# Pairing a minibinder with an SMI1/KNR4 family protein

This site on an SMI1/KNR4 family protein from Pasteurellaceae poses a problem of mixed chemistry. A strand and the loop after it carry a tryptophan and several acidic side chains, while a nearby helix mixes hydrophobic residues with basic ones. A binder has to cover the nonpolar surface without stranding charged groups away from water or a partner.

Target sequence: MRNTFKIYPNDKLPKQFKFPDYYLKLSRNLDDINKIEYFPWWFEDAEDDIDSYIKILKRLTGVDYLISFARNGDWAACFKITDFSGDPRVYVYDLGNKNNNYEYNDFNDWLQSEMKNIL

Starting minibinder, 91 residues: FNDSDDDILVIIEIYFKSEKDAEKAIEIVKKLQKEGKLKILSHALIAEPTEKGTGYIEVFYAKVDPKKEDYEEIEKILKKEFGQVLFSVIQ

Predicted complex (target, then binder):
Amino acid sequence: MRNTFKIYPNDKLPKQFKFPDYYLKLSRNLDDINKIEYFPWWFEDAEDDIDSYIKILKRLTGVDYLISFARNGDWAACFKITDFSGDPRVYVYDLGNKNNNYEYNDFNDWLQSEMKNIL
Amino acid sequence: FNDSDDDILVIIEIYFKSEKDAEKAIEIVKKLQKEGKLKILSHALIAEPTEKGTGYIEVFYAKVDPKKEDYEEIEKILKKEFGQVLFSVIQ
């Protein structure tokens, strides 16, 4: 079972965009997630071509500037890279049916809610 | 590999019975990328319950140059290695 995942390098993102602190911690050590039996979200490893994945997500969701940080089947949990708050909102889309979507105020709210859903 | 707006976007789903096979699937698809046959945009492992136990799917989002017509070759290579592969084009 993997214990880390790759994130997008800062030089590929707007200077003002910041990943949530706990997301960065998890990227370096997934122990807190790996202890959870049946946690359904897979944290994505970042690939080189961020622009093409943003284009796919725009085609599937109708929303620009999304990067996906985790997948659960057809569902993607995303940040907007234009969110300069320092703690970006989380947008969750069913990539097979974009009318099925919801959002959370921040990463920790998303994670807490998703942990409660499996308990 | 050409990074153009005309590229064909594909979903590749590789099915296997053991989570350990996911590393092999990633390795083979990354080799195809190094050979210029596709460019990986994302990949994720999905675990699904089945009648015979847990099944696993490695899902890739990728792009393929339409002028090279490599996607049929990619599908053949992957089916030789993994038996069950689904290859879908996003138009």

All structures and effects here come from computational predictions, compared between designs, and none is measured. Each trial changes the template, meaning the best binder so far.

## Trial 1

Q: Binder L41 rests against target S52 and Y53, A44 against target W42, and Y61 against target R71. What does L41→R/A44→I/Y61→D do?

A: The predicted effect is negative, and the variant cannot be placed reliably on the target. Adding charges at packing positions may be costly, but this trial cannot separate the changes.

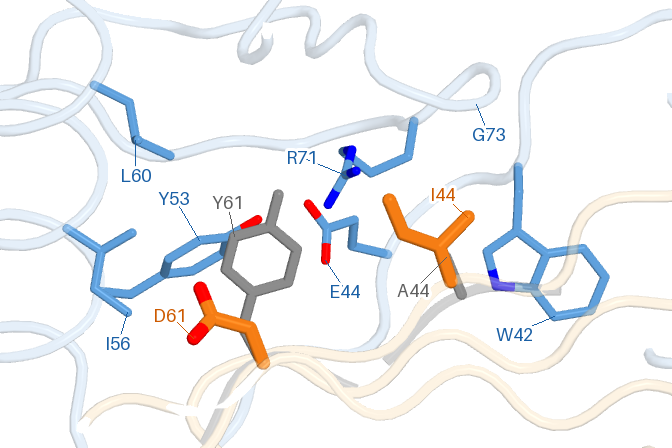
A44→I/Y61→D laid onto the template's pose near target W42, Y53 and R71, with old side chains gray, new ones orange and target residues blue. In every panel, a dashed line is a polar contact in that particular model; the description keeps to bonds found in a majority of the models.

## Trial 2

Q: What if L41→H alone replaces the leucine lying against target S52 and Y53?

A: Here too the predicted effect is negative, with no dependable binding geometry. The more polar histidine probably suits this helix face less well than leucine.

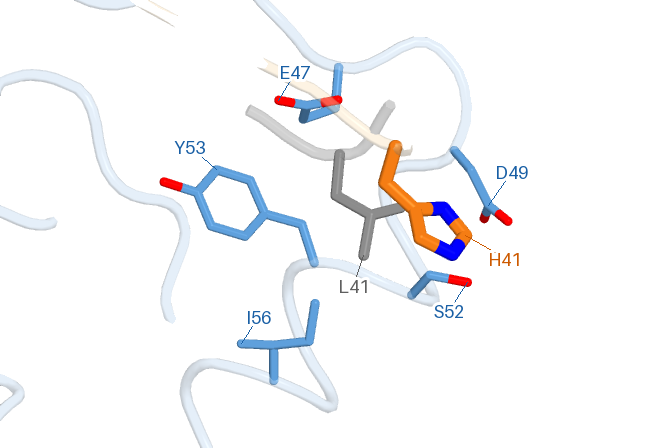
L41→H near target S52, Y53 and I56.

## Trial 3

Q: Binder I46, on strand 2, has no consistent target contact. How does I46→Y fare?

A: Its predicted effect is negative. The binder's placement becomes uncertain, so contacts cannot explain the result, though the larger ring may be hard to accommodate.

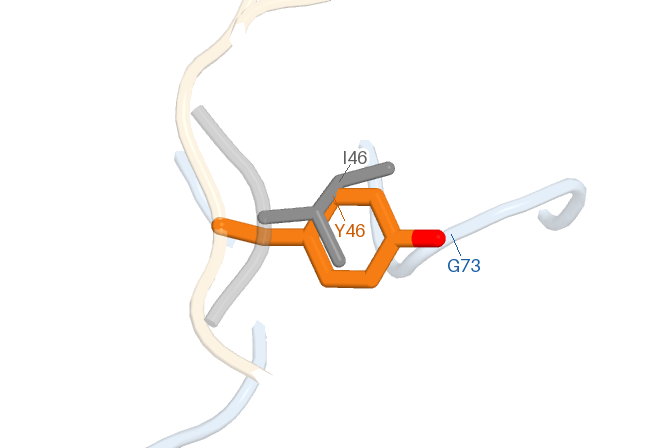
I46→Y overlaid on the template's pose, near target G73.

## Trial 4

Q: On strand 1, binder L9 leans on target I56. What follows from L9→E?

A: The change has a negative predicted effect and yields no trustworthy model of the complex. A carboxylate is likely a poor neighbor for the target's nonpolar isoleucine.

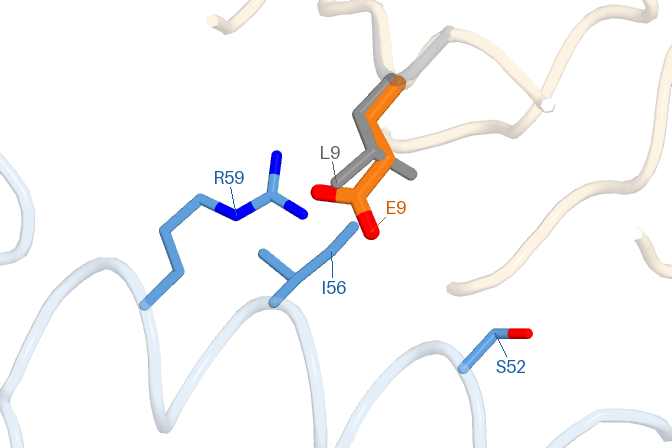
L9→E overlaid on the template's pose, beside target S52, I56 and R59.

## Trial 5

Q: Binder H43, on strand 2, hydrogen-bonds to target E47. What comes of H43→K?

A: The predicted effect is strongly positive, and this variant becomes the template. K43 forms salt bridges with target D45 and E47, and its backbone pairs with that of D45. Binder Y61 also gains a hydrogen bond to target W42. A flexible, positively charged side chain appears to suit this acidic patch, despite the nearby target K6.

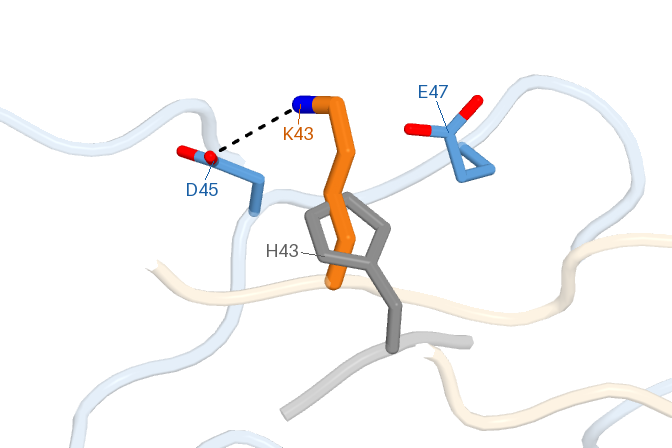
H43→K with target D45 and E47.

## Trial 6

Q: Binder E19, in helix 1, only grazes target M1 and R2. Does E19→L matter?

A: The predicted effect is neutral, so the template stays. L19 finds no lasting partner, and binder I90 loses contact with target L60. The glancing contacts of E19 probably contribute little.

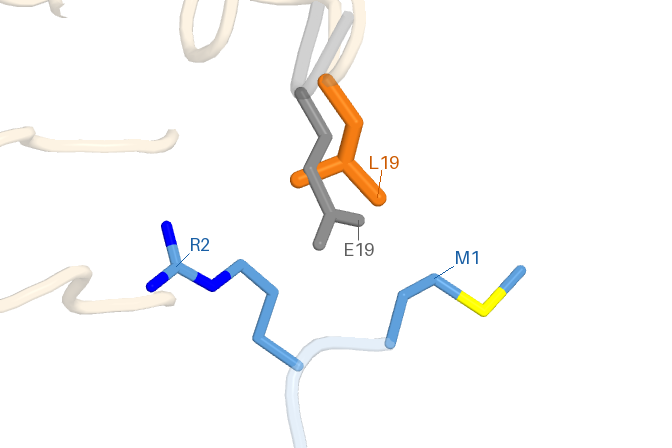
E19→L near target M1 and R2.

## Trial 7

Q: On strand 3, binder K63 lies against target S52. What happens with K63→L?

A: A positive predicted effect makes this the new template. L63 packs against target I56, and binder K39 gains a hydrogen bond to target S52, while Y61 loses its bond to target W42. Leucine plausibly matches this hydrophobic part of the helix better than lysine.

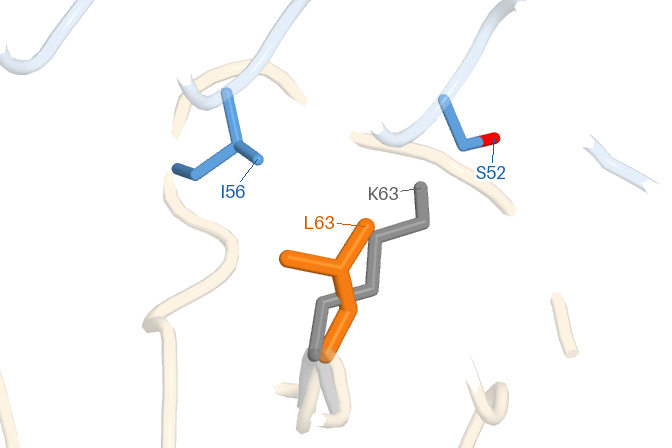
K63→L beside target S52 and I56.

## Trial 8

Q: Binder Y61, also on strand 3, rests on target R71. What is the effect of Y61→A?

A: It is predicted to be strongly negative. A61 makes no stable contact. Binder L9 and L41 gain packing on the target helix, but polar links to target S52 and K55 disappear. The tyrosine ring likely fills space that a methyl group cannot.

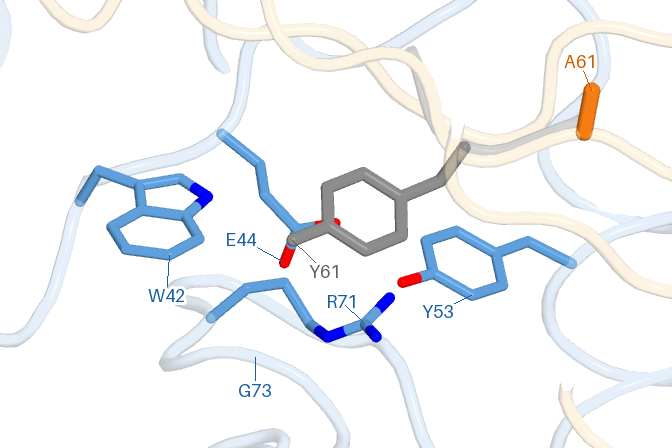
Y61→A among target W42, E44, Y53 and R71.

## Trial 9

Q: Binder D3, in a loop, hydrogen-bonds to target S52 near the like-charged target D49. Binder I11 brushes target G73 and D74, and D65 has no regular partner. What does D3→V/I11→T/D65→K bring?

A: The predicted effect is positive, and all three changes enter the template. V3 packs against target S52, T11 skims target R71, and K65 remains unengaged. Binder K39 loses its bond to target S52, and K43 its salt bridge to target E47. Relief of repulsion near target D49 may help, but no change can be credited alone.

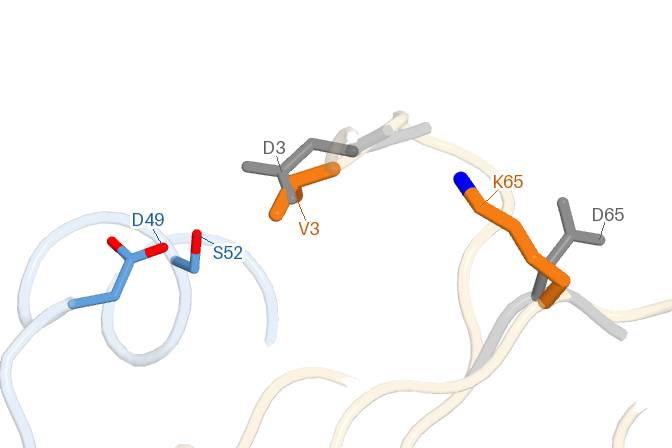
D3→V/D65→K, with target D49 and S52.

## Trial 10

Q: Binder D5 forms a salt bridge with target K55 and a backbone hydrogen bond with target R59. Binder I46 now touches target W42, while Y61 again hydrogen-bonds to that tryptophan and rests on target R71. How does D5→S/I46→S/Y61→N compare?

A: The predicted effect is large and negative. S5 keeps only the backbone bond, S46 loses contact, and N61 hydrogen-bonds to target E44 and R71. New polar bonds apparently fail to make up for lost packing, though the blame cannot be apportioned.

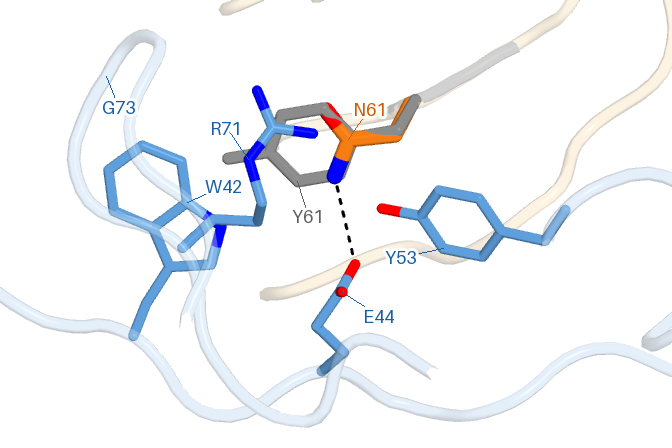
Y61→N near target W42, E44 and R71.

## Trial 11

Q: Along strand 2, binder I40 touches target E47, S42 hydrogen-bonds to target E44, and K43 holds target D45 by backbone and side chain. What results from I40→V/S42→P/K43→R?

A: A strongly negative effect is predicted, and the binder shifts position. V40 grazes target Y53, P42 packs against it, and R43 leaves target D45 to sit near the like-charged target R71. Proline may distort the strand, so arginine cannot be judged separately.

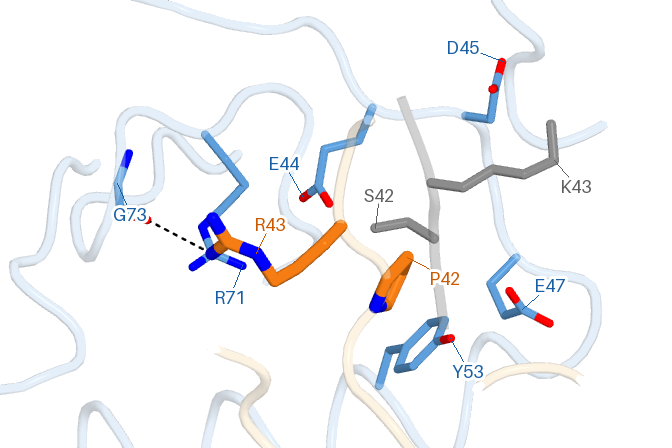
S42→P/K43→R with target E44, D45, Y53 and R71.

## Trial 12

Q: In this template, binder Y61 engages both target W42 and R71. What does Y61→A do here?

A: Once more, the predicted effect is strongly negative. A61 has no persistent contact, the binder moves, and K43 loses its salt bridge to target D45. This suggests that tyrosine helps hold the wider interface in place.

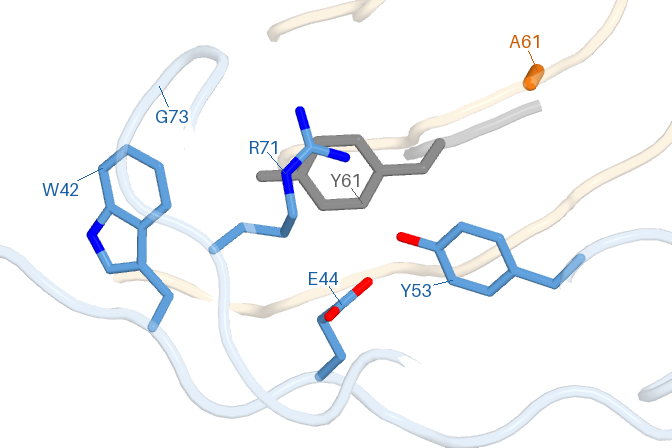
Y61→A beside target W42, Y53 and R71.

## Trial 13

Q: Binder K43 meets target D45 through packing, a salt bridge and a backbone hydrogen bond. How does K43→G turn out?

A: The change is negative in the prediction. G43 retains only the backbone bond, and binder L45 loses contact with target R2. The lysine side chain therefore seems to matter, although glycine may also loosen the strand.

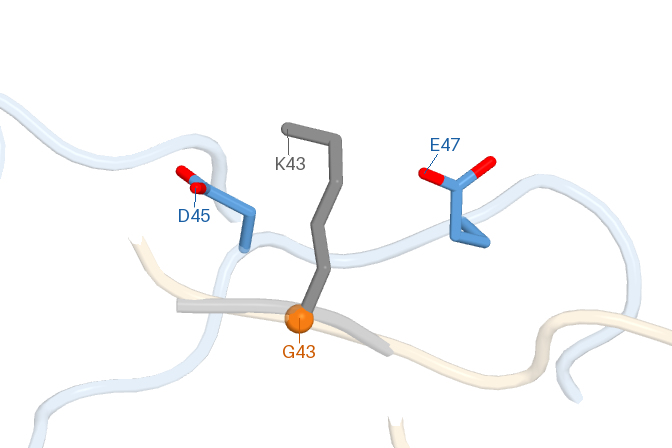
K43→G with target D45 and E47.

## Trial 14

Q: Binder G55, on strand 3, makes no regular contact with the target. What about G55→V?

A: The predicted effect is neutral, and the change is not kept. V55 finds no partner either, probably because it lies outside the interface.

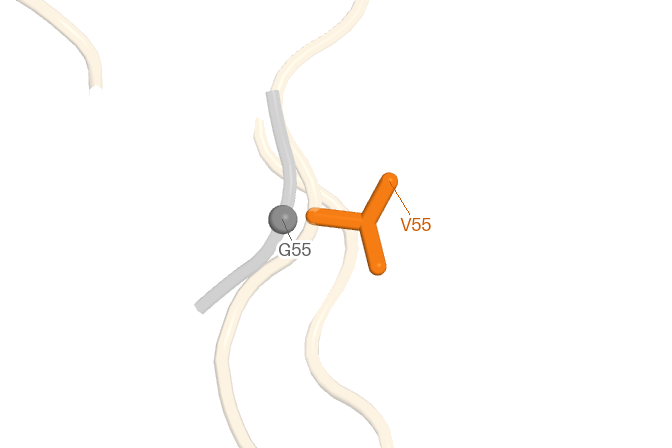
G55→V, with no target residue close enough to draw.

## Trial 15

Q: Binder D7 has a backbone hydrogen bond with target R59, L41 sits against target S52 and Y53, and K43 pairs with target D45. Where does D7→Y/L41→V/K43→H lead?

A: It leads to a strongly negative predicted effect. Y7 and V41 keep the same partners. H43 preserves the backbone pairing and hydrogen-bonds to target E47, but lacks the salt bridge. Binder V3 and I90 also lose packing. Losing the charge is a plausible cause given trial 5, though the other changes may contribute.

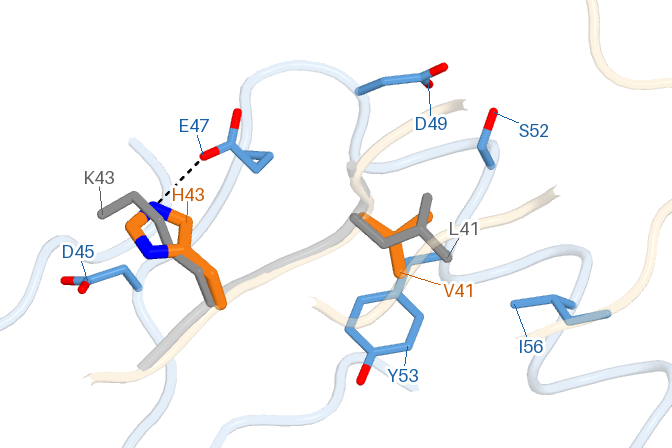
L41→V/K43→H near target D45, E47, S52 and Y53.

## Trial 16

Q: From helix 1, binder K30 just reaches target E47. Does K30→Y make a difference?

A: The prediction is essentially unchanged, and the template keeps K30. Y30 hydrogen-bonds to target E47, but a bond at the rim may offer little over contact with water.

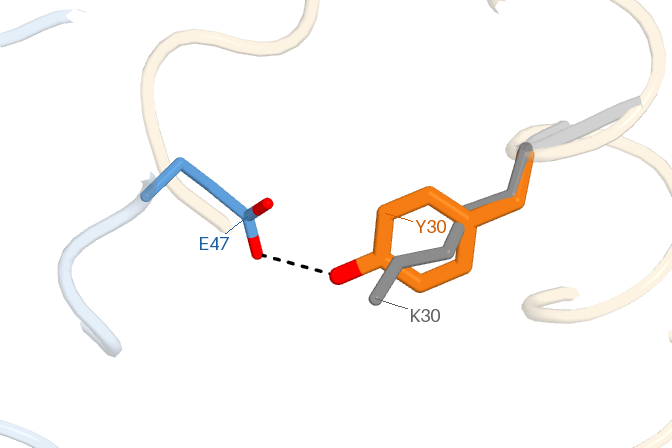
K30→Y beside target E47.

## Trial 17

Q: Binder D5 has its salt bridge to target K55 and its backbone bond to target R59. What does D5→W do?

A: Its predicted effect is neutral, so it is not adopted. W5 keeps the backbone bond and loses the salt bridge. New bridges, from binder E23 and E58 to target R2 and from K43 to target E47, may compensate.

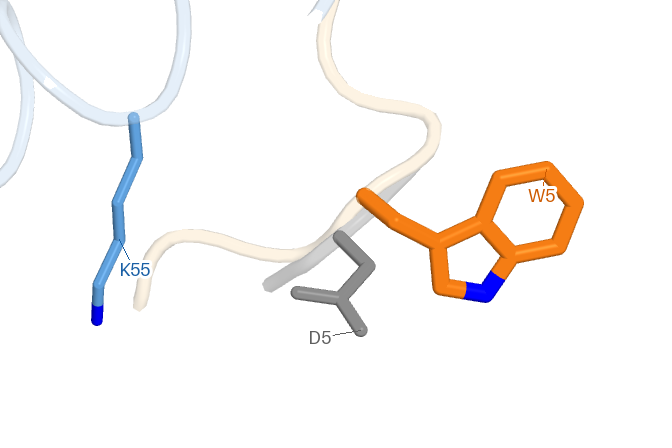
D5→W near target K55.

## Trial 18

Q: How does D5→E fare, placing a longer acid where binder D5 meets target K55 and R59?

A: This is also predicted to be neutral, and D5 stays. E5 retains the backbone bond to target R59 without the salt bridge, which suggests that the bridge is dispensable.

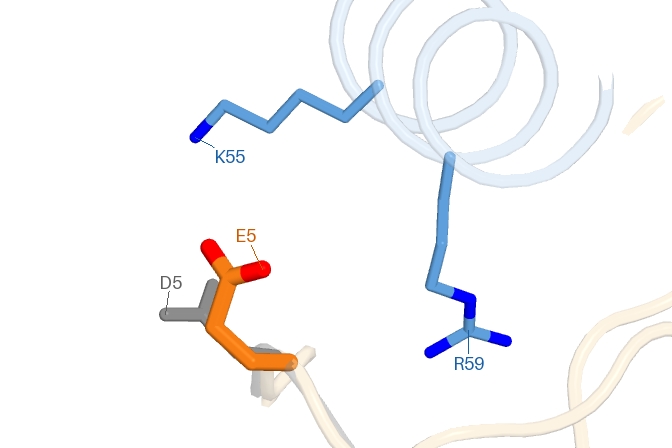
D5→E with target K55 and R59.

## What this target wants from a binder

The best design overall is the template from trial 9, carrying D3→V/I11→T/H43→K/K63→L/D65→K. It ranks far above the start, and its interface is predicted with confidence.

Final sequence: FNVSDDDILVTIEIYFKSEKDAEKAIEIVKKLQKEGKLKILSKALIAEPTEKGTGYIEVFYALVKPKKEDYEEIEKILKKEFGQVLFSVIQ

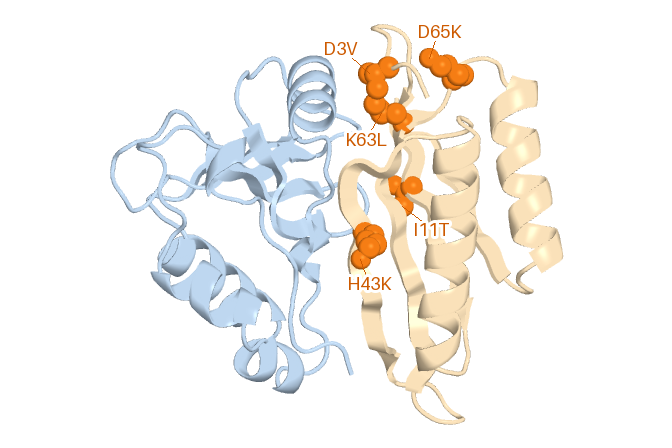
The whole final complex, with the target pale blue, the binder pale orange and side chains that differ from the start as orange spheres.

The predictions favor a binder whose strand 2 runs along the target's W42 to E47 stretch, with lysine at binder position 43 meeting target D45 through both backbone and charge. They also favor tyrosine at position 61, against target W42 and R71. Facing the target helix, leucine is the preferred side chain among those tried at binder positions 9, 41 and 63. Valine at position 3, in place of an acid near target D49, may help, although it is tested only alongside other changes.

Binder positions 5, 19, 30 and 55 tolerate the single changes tried, without gain. The predictions argue against shrinking Y61, removing the charge of K43, putting polar or charged residues on the helix-facing patch, or placing tyrosine at position 46. Less directly, they also disfavor proline within strand 2.